The target is the ribosome assembly RNA-binding protein YhbY from Legionellales: MNKEQLLQLKKNAHHLKPVILIGQKGLSDAVMNETDVALNAHECIKVKVSGCERDERPMIINTLCESLNATLIDTIGHIAVIYRKNDKKSR

The starting binder is a nanobody, numbered straight along the chain rather than by an antibody scheme: QVQLQESGGGLVQPGGSLRLSCAASGLTSSIKIMGWFRQAPGKEREFVAMIVTRVSPTDYADSVKGRFTISRDNGKNTVYLQMDSLKPEDTAVYYCAAAPVVYGSYRRPERYDSWGQGTQVTVSS

Co-folded model of the target and the binder:
């Protein structure tokens, strides 16, 4: 992903509402499946990460992204913006 | 049920190295996270390091960053803790722990439902 694409995704993501909520139960199978479905449908989504300490949040976000082959676009407080291109959707 | 067995503890000089191992058996396909905790006499059990079992992320307590490395054997459900530049402050019983979910607050021992019996590490002149 080049710098121009990244900047455009950040601008567009600013107005999105959180789609996925991750609480104290963490990266459950339900959360992982819900996030995968949301990425397939929208490609770029907001994830609110609560129920963990601030210094643990990066590990949770990195685990989510690596598990789902998604790219971290931006973080704003407890919100991670993540992206995964769906080539079939671009038709 | 998951059973955990630690090994590799012992007595070592300051500045020395040890490698701890934790072998998991039983319902190992359920494990999503493995970690190391330690407990010195009169102190609470404290977080040392963790690894997610199927992807890359790891985390470390600030006191061990740069000196300790957690890793795993993909084929055996075995986790290692390579401990370098050991200090007397590292003296403790080291415990392996496992959980079926990467929970929030994974640095808290209460988030882990399987524990080994512990292995003693003593760093002394």
């Amino acid at each position: 992903m080049n710098k121009e694409q990244l900047l455009q995704l950040k601008k567009n993501a600013h107005h999105l509402k959180p789609v996925i909520l991750i609480g104290q139960k963490g990266l459950s199978d339900a959360v992982m499946n819900e996030t995968d479905v949301a990425l397939n449908a929208h490609e770029c989504i907001k994830v609110k990460v609560s129920g963990c300490e601030r210094d643990e949040r990066p590990m949770i976000i990195n685990t989510l992204c690596e598990s789902l082959n998604a790219t971290l676009i931006d973080t704003i407080g407890h919100i991670a913006v993540i992206y995964r291109k769906n080539d079939k959707k671009s038709r | 049920q998951v059973q955990l067995q630690e090994s590799g503890g012992g007595l070592v000089q300051p500045g020395g190295s040890l490698r701890l191992s934790c072998a998991a058996s039983g319902l190992t396909s359920s494990i999503k996270i493995m970690g190391w905790f330690r407990q010195a006499p009169g102190k609470e059990r404290e977080f040392v390091a963790m690894i997610v079992t199927r992807v890359s992320p790891t985390d470390y307590a600030d006191s061990v960053k740069g000196r300790f490395t957690i890793s795993r054997d993909n084929g055996k459900n075995t986790v290692y803790l390579q401990m370098d530049s050991l200090k007397p402050e590292d003296t403790a019983v080291y415990y392996c722990a496992a959980a079926p979910v990467v929970y929030g607050s994974y640095r808290r021992p209460e988030r882990y439902d399987s524990w080994g019996q512990g292995t003693q590490v003593t760093v002394s002149s």

The site on YhbY combines a helix, carrying Glu56, Met59, Ile60, Asn62, Thr63 and Glu66, with nearby loops that include Gln24 to Leu27 and Gly51 to Asp55. It offers greasy side chains, several acidic ones and exposed backbone.

The binder reaches it with two loops. From CDR2, Met50, Val52, Val55, Ser56 and Pro57 meet the helix. From CDR3, Val102 and Gly104 pair with the backbone of target Leu27 and Gln24, Tyr103 lies against Lys25, Tyr106 covers Glu56, Met59 and Ile60, and Arg107 forms a salt bridge with Asp55.

The structures are computed, and so is the direction of every binding change; no measurement has confirmed either. Each candidate is compared with the reference, the best design so far.

## Candidate 1: Ser56Thr

Ser56 sits in CDR2 and hydrogen-bonds to target Glu66 through both its backbone and its side chain. The mutation keeps the hydroxyl and adds a methyl group.

What Ser56Thr is predicted to do to binding is strengthen it, so it joins the reference. Thr56 keeps both hydrogen bonds and also rests against Glu66, while neighboring Pro57 loses its own contact there. The extra methyl probably helps by filling space without giving up the polar contacts.

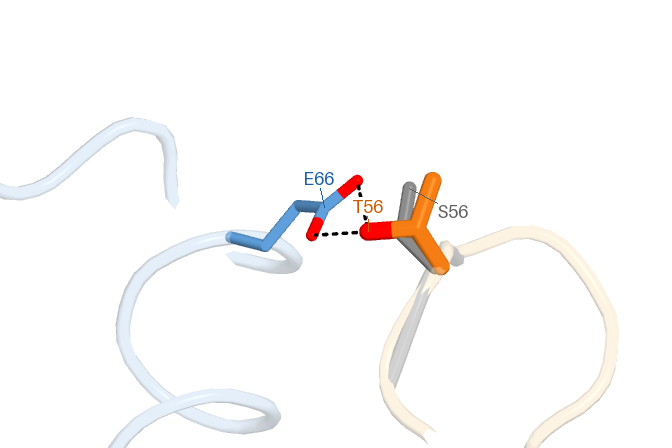
Ser56Thr beside target Glu66, with the old side chain in gray, the new one in orange and the target in blue. Only one of the repeated predictions is pictured each time, with dashes for its possible hydrogen bonds; some don't hold up in repeat predictions, and the text doesn't count them.

## Candidate 2: Ser105Gly

Ser105, in CDR3, only grazes Gly51, Cys52 and Glu56 of the target. The mutation removes its side chain altogether.

Relative to the reference, Ser105Gly is predicted to make the interaction with the target stronger, and it is carried forward. The backbone of Gly105 now hydrogen-bonds to Glu56. That new bond may account for the gain, though the contacts don't show why serine lacks it.

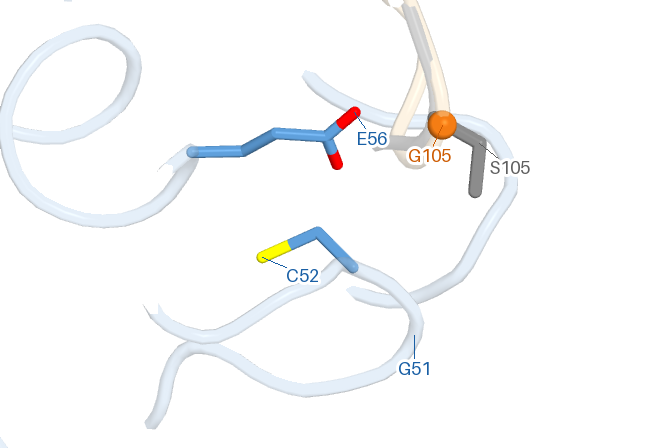
Ser105Gly near target residues Gly51, Cys52 and Glu56.

## Candidate 3: Pro57Ala

Pro57 in CDR2 lies against Met59, Asn62 and Thr63 on the target helix. Alanine is smaller and lacks the ring.

Once Pro57Ala is made, the interaction with the target is predicted to be undermined, and the reference stays put. Ala57 touches only Thr63, although its backbone gains a hydrogen bond to Glu66. The likely reason is lost nonpolar surface, which the added bond doesn't appear to repay.

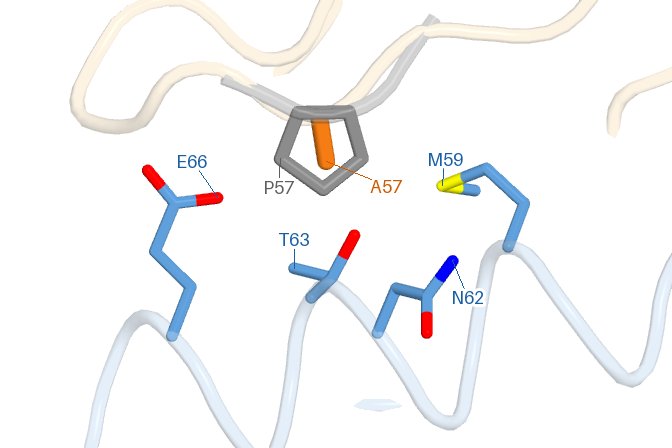
Pro57Ala against target residues Met59, Asn62, Thr63 and Glu66.

## Candidate 4: Gly105Arg

This change returns to position 105, where the backbone of Gly105 hydrogen-bonds to target Glu56. Arginine brings a long, positively charged side chain to an acidic neighborhood.

The predicted outcome for binding is no change, and glycine stays in the reference. Arg105 keeps the backbone bond, touches Cys52 and forms a salt bridge with Glu53. The new contacts look attractive, but exposed salt bridges often add little, which may be the case here.

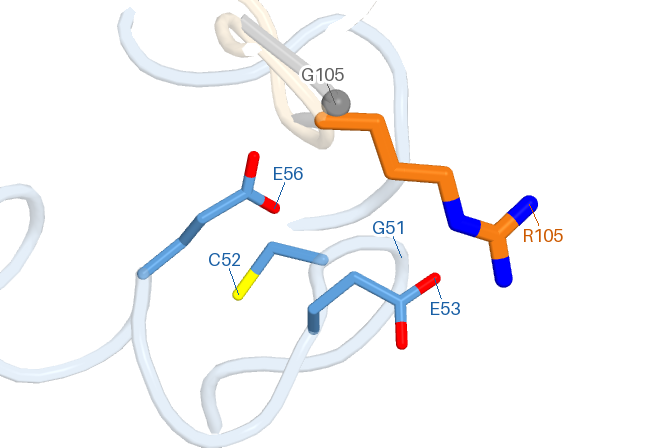
Gly105Arg among target residues Gly51, Cys52, Glu53 and Glu56.

## Candidate 5: Arg107Leu

Arg107 in CDR3 makes a salt bridge with target Asp55, lies against Asp55 and Glu56, and hydrogen-bonds to Glu56 through its backbone. Leucine is greasy and uncharged.

What Arg107Leu is predicted to do to binding is weaken it, so it is not kept. Leu107 has only slight contact with Glu56, and the backbone pairing between Gly104 and Gln24 disappears too. Losing a positive charge opposite two acidic residues is a plausible cause.

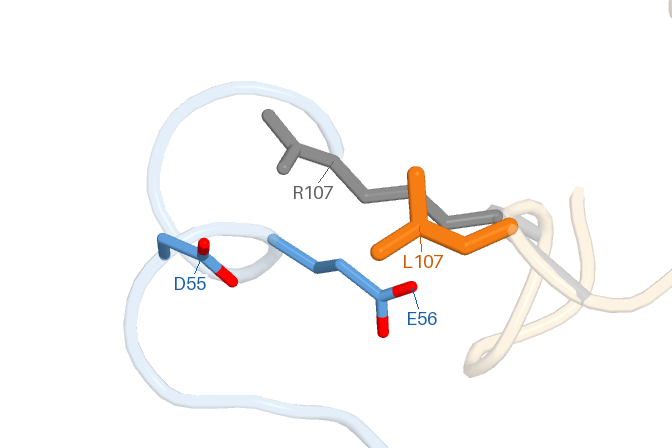
Arg107Leu facing target residues Asp55 and Glu56.

## Candidate 6: Val101Ile

Val101 sits at the edge of the CDR3 contact, lightly touching target Lys25, Leu27 and Ser28. Isoleucine is just one carbon larger.

Relative to the reference, Val101Ile is predicted to make the interaction with the target neither stronger nor weaker, and valine remains. Ile101 has the same light contacts with the same three residues. The extra carbon seems to find nothing new to press against.

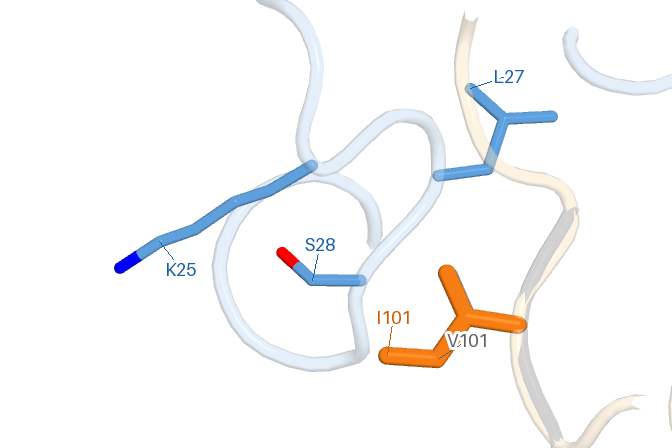
Val101Ile near target residues Lys25, Leu27 and Ser28.

## Candidate 7: Gly104Asp

Gly104 in CDR3 pairs with target Gln24, backbone to backbone. Aspartate adds a short, negatively charged side chain.

Once Gly104Asp is made, the interaction with the target is predicted to be severely undermined, and the mutation is dropped. Asp104 touches Gly23, Gln24 and Cys52, and its side chain bonds to the backbone of Gln24, but the original pairing is lost, as is Tyr103's contact with Lys25. A charge set against mostly uncharged neighbors may be costly, though the contacts alone don't explain so large a drop.

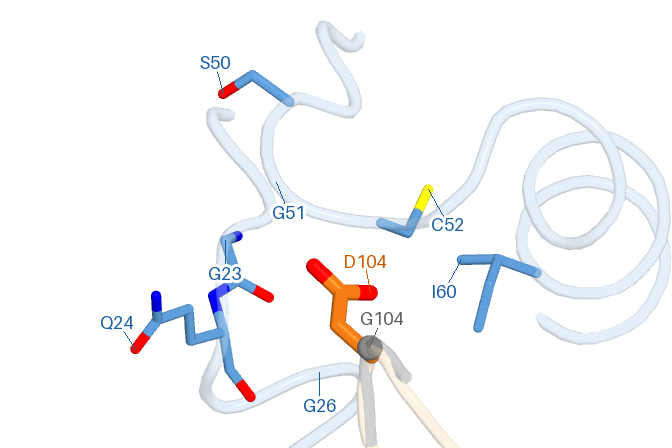
Gly104Asp among target residues Gly23, Gln24, Gly26, Ser50, Gly51, Cys52 and Ile60.

## Candidate 8: Gly104Arg

The same position is changed again, from the glycine that pairs with the backbone of Gln24. Arginine is much larger and carries the opposite charge to aspartate.

The predicted outcome for binding is a decline, and Gly104 stays. Arg104 reaches Gln24, Gly51 and Cys52, and its side chain bonds to the backbone of Ser50. In exchange, Tyr106 loses Ile60 and Arg107 loses its contacts with Glu56. The bulky side chain may be disturbing its neighbors.

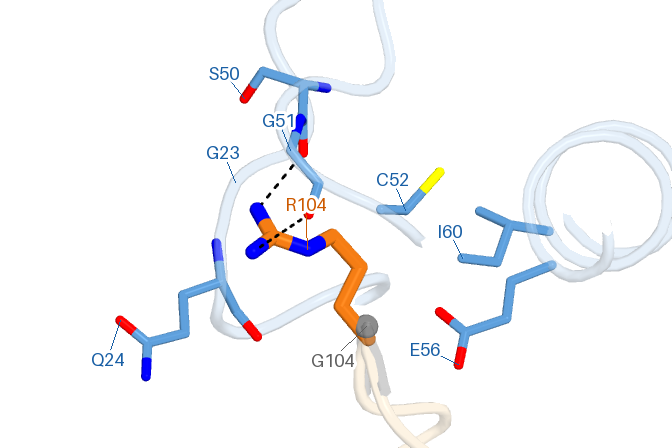
Gly104Arg among target residues Gly23, Gln24, Ser50, Gly51, Cys52, Glu56 and Ile60.

## Candidate 9: Tyr106Asn

Tyr106 in CDR3 covers target Glu56, Met59 and Ile60, and its backbone hydrogen-bonds to Glu56. Asparagine is smaller, polar and not aromatic.

What Tyr106Asn is predicted to do to binding is weaken it sharply, so tyrosine stays. Asn106 has only marginal contact with Glu56. New touches by Pro57 on Glu66 and Val102 on Thr63 don't compensate. A small polar side chain is probably a poor partner for Met59 and Ile60.

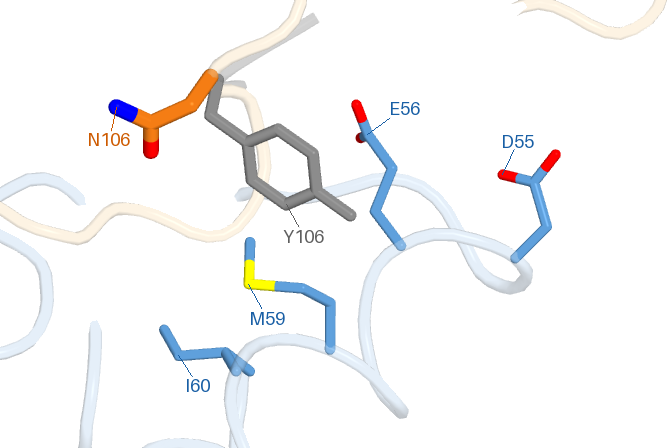
Tyr106Asn beside target residues Asp55, Glu56, Met59 and Ile60.

## Candidate 10: Gly105Lys

At position 105, the reference glycine still offers its backbone bond to target Glu56. Lysine is another long, positively charged replacement.

Relative to the reference, Gly105Lys is predicted to make the interaction with the target neither stronger nor weaker, and glycine is retained. Lys105 keeps the backbone bond and touches Cys52, but forms no salt bridge. As with arginine, the shared backbone bond may matter more than the side chain.

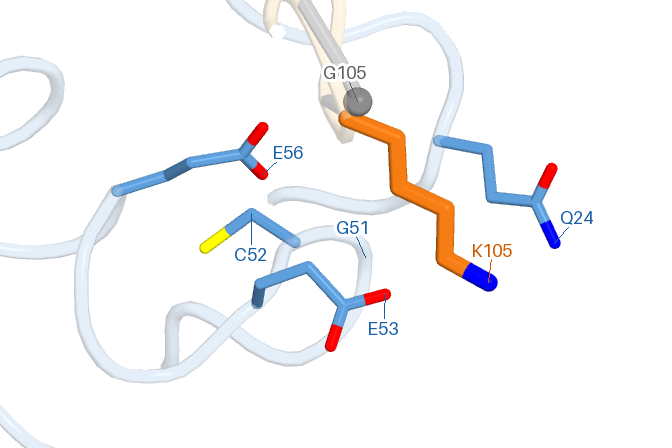
Gly105Lys among target residues Gln24, Gly51, Cys52, Glu53 and Glu56.

## Candidate 11: Gly104Pro

Gly104, paired with the backbone of Gln24, is now swapped for proline, which is rigid, nonpolar and unable to donate a backbone hydrogen bond.

Once Gly104Pro is made, the interaction with the target is predicted to be strengthened, and proline enters the reference. The pairing with Gln24 goes, but Pro104 settles against Val49, Gly51, Cys52 and Ile60, and Val101 gains Gly26. Binder Asp62 also ends up near the like-charged Asp55. Added nonpolar contact probably outweighs these costs.

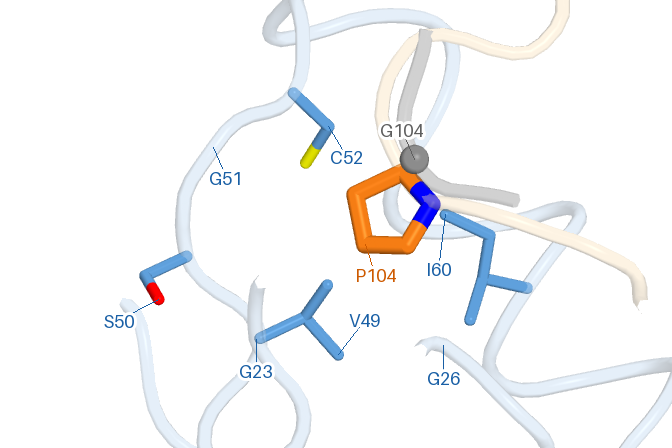
Gly104Pro among target residues Gly23, Gly26, Val49, Ser50, Gly51, Cys52 and Ile60.

## Candidate 12: Tyr106Leu

Tyr106 still lies over target Glu56, Met59 and Ile60. Leucine keeps the greasy character but loses the aromatic ring and hydroxyl.

The predicted outcome for binding is a decline, and Tyr106 stays. Leu106 meets Glu56 and Met59 only lightly. Val102 gains Met59, while Val101 loses Leu27 and Tyr103 loses Lys25. Being nonpolar seems insufficient here; the breadth of the aromatic side chain likely matters.

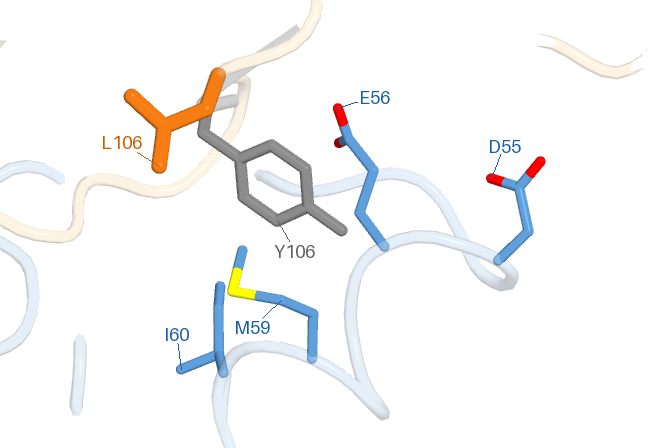
Tyr106Leu beside target residues Asp55, Glu56, Met59 and Ile60.

## Candidate 13: Val52Arg

Val52 in CDR2 makes slight contact with target Thr63. Arginine is far longer and positively charged.

What Val52Arg is predicted to do to binding is weaken it drastically, and valine is kept. The model no longer settles on a trustworthy placement of the binder, so there are no new contacts to interpret. Too much bulk or charge at a tight spot is one possible reason.

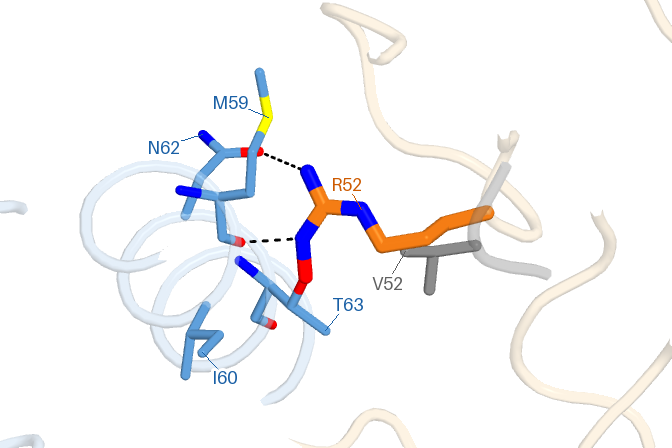
Val52Arg near target residues Met59, Ile60, Asn62 and Thr63.

## Candidate 14: Asp59Met

Asp59, at the end of CDR2, touches the target's own Met59. The mutation replaces an acidic side chain with a flexible, greasy one.

Relative to the reference, Asp59Met is predicted to make the interaction with the target weaker, so aspartate stays. The binder's new methionine still touches target Met59, and Val102 joins it. However, Pro104 loses Gly51 and Arg107 loses its backbone bond to Glu56. Those losses may contribute, but the contacts give no clear cause.

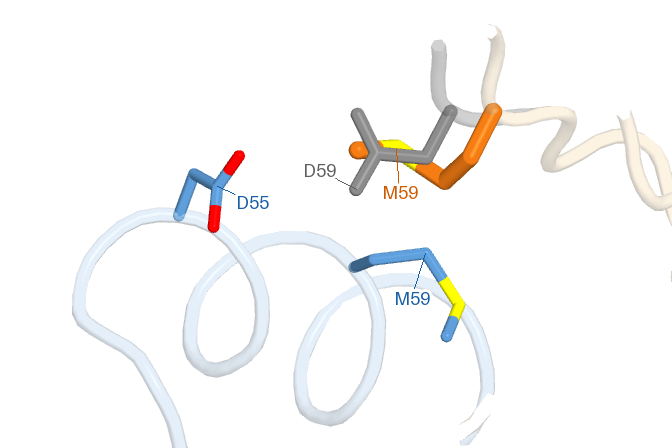
Asp59Met near target residues Asp55 and Met59.

## Candidate 15: Pro104Ala

Pro104 rests against target Val49, Gly51, Cys52 and Ile60. Alanine is also nonpolar, but smaller and without the ring.

Once Pro104Ala is made, the interaction with the target is predicted to be undermined, and proline holds its place. Ala104 regains the backbone pairing with Gln24 and touches Gln24 and Cys52, but loses Val49, Gly51 and Ile60. The wider nonpolar contact of proline appears to be worth more than the recovered bond.

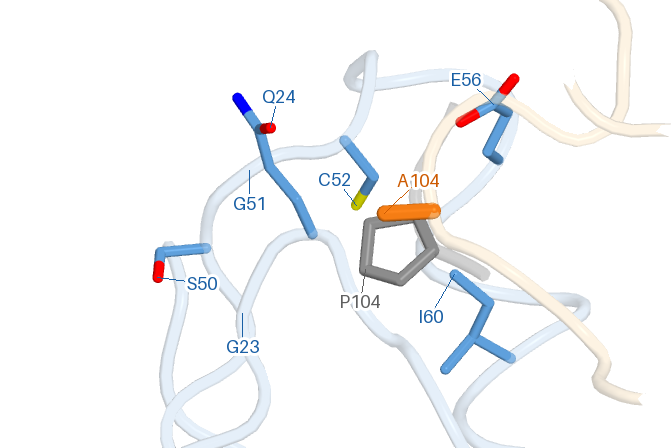
Pro104Ala among target residues Gly23, Gln24, Ser50, Gly51, Cys52, Glu56 and Ile60.

## Candidate 16: Tyr103Arg

Tyr103 in CDR3 lies against target Lys25. Arginine trades the aromatic ring for a long, charged side chain rich in hydrogen-bonding groups.

The predicted outcome for binding is an improvement, and Arg103 is carried forward. Its side chain bonds to the backbone of Gln24 and rests on Gly26. The Lys25 contact is gone, as is Arg107's backbone bond to Glu56, while Asp62 no longer crowds Asp55. Arginine's reach and polarity plausibly suit the exposed loop backbone.

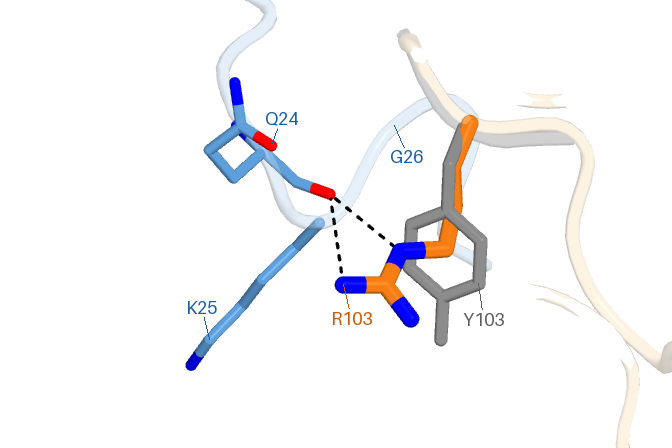
Tyr103Arg beside target residues Gln24, Lys25 and Gly26.

## Candidate 17: Arg103Asn

Arg103 now bonds to the backbone of target Gln24 and touches Gly26. Asparagine is polar too, but much shorter and uncharged.

What Arg103Asn is predicted to do to binding is weaken it greatly, so arginine remains. Asn103 only brushes Gln24, Lys25, Gly26 and Ile60, and its bond to Gln24 is lost. Arg107 recovers its contacts with Glu56, yet this doesn't rescue the design. Polarity without length is probably not enough.

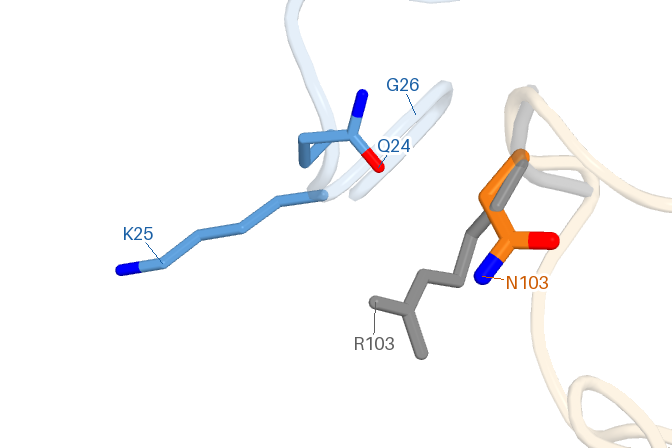
Arg103Asn beside target residues Gln24, Lys25 and Gly26.

## Candidate 18: Arg107Glu

In the current reference, Arg107 has only a light contact with target Glu56. Glutamate reverses its charge.

Relative to the reference, Arg107Glu is predicted to make the interaction with the target much weaker, and arginine is kept. Glu107 sits close to the like-charged Glu56, while Pro57 gains a contact with Glu66. Repulsion between the two acids is the likely problem.

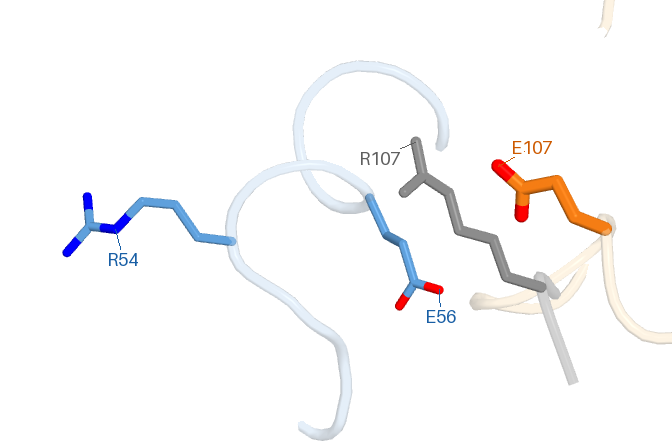
Arg107Glu near target residues Arg54 and Glu56.

## The best design

The best design carries Ser56Thr/Ser105Gly/Gly104Pro/Tyr103Arg, and its binding is predicted to be far stronger than the starting binder's: QVQLQESGGGLVQPGGSLRLSCAASGLTSSIKIMGWFRQAPGKEREFVAMIVTRVTPTDYADSVKGRFTISRDNGKNTVYLQMDSLKPEDTAVYYCAAAPVVRPGYRRPERYDSWGQGTQVTVSS

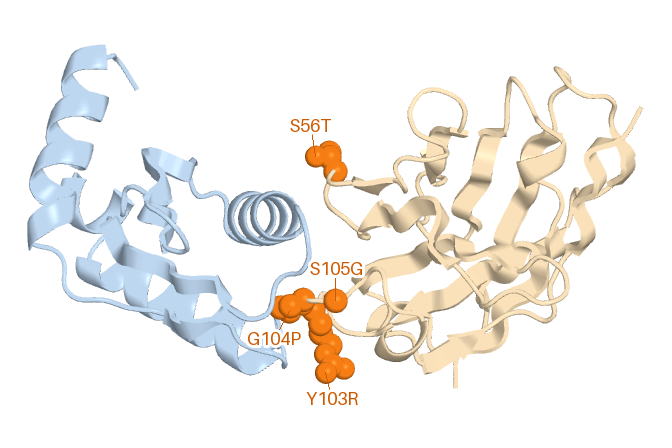
The whole final complex, with the target in pale blue, the binder in pale orange and the side chains that differ from the start as orange spheres.

## What this target wants from a binder

Against the helix, the predictions favor a compact CDR2: threonine at 56, to bond with and rest on Glu66, and proline at 57, to cover Met59, Asn62 and Thr63. Arginine at 52 is best avoided. Aspartate at 59 is preferred over methionine, for reasons that remain unclear.

In CDR3, position 106 calls for a broad aromatic side chain over Glu56 and Met59; neither leucine nor asparagine replaces tyrosine. Position 104 favors proline's nonpolar surface near Gly51, Cys52 and Ile60, with glycine, alanine, arginine and aspartate all predicted to be inferior. Position 103 favors arginine, long enough to bond with the backbone of Gln24, over tyrosine or asparagine.

Position 107 should stay positive, since its surroundings are acidic: leucine costs binding, and glutamate invites repulsion. Position 105 is more forgiving. Glycine is predicted to beat serine, but arginine and lysine match it, so extra charge there seems to buy nothing. Position 101 likewise accepts valine or isoleucine.

The broader lesson is that more contacts don't always mean better predicted binding. What matters is whether a side chain's size and charge suit its spot, and whether its neighbors keep their own hold on the target.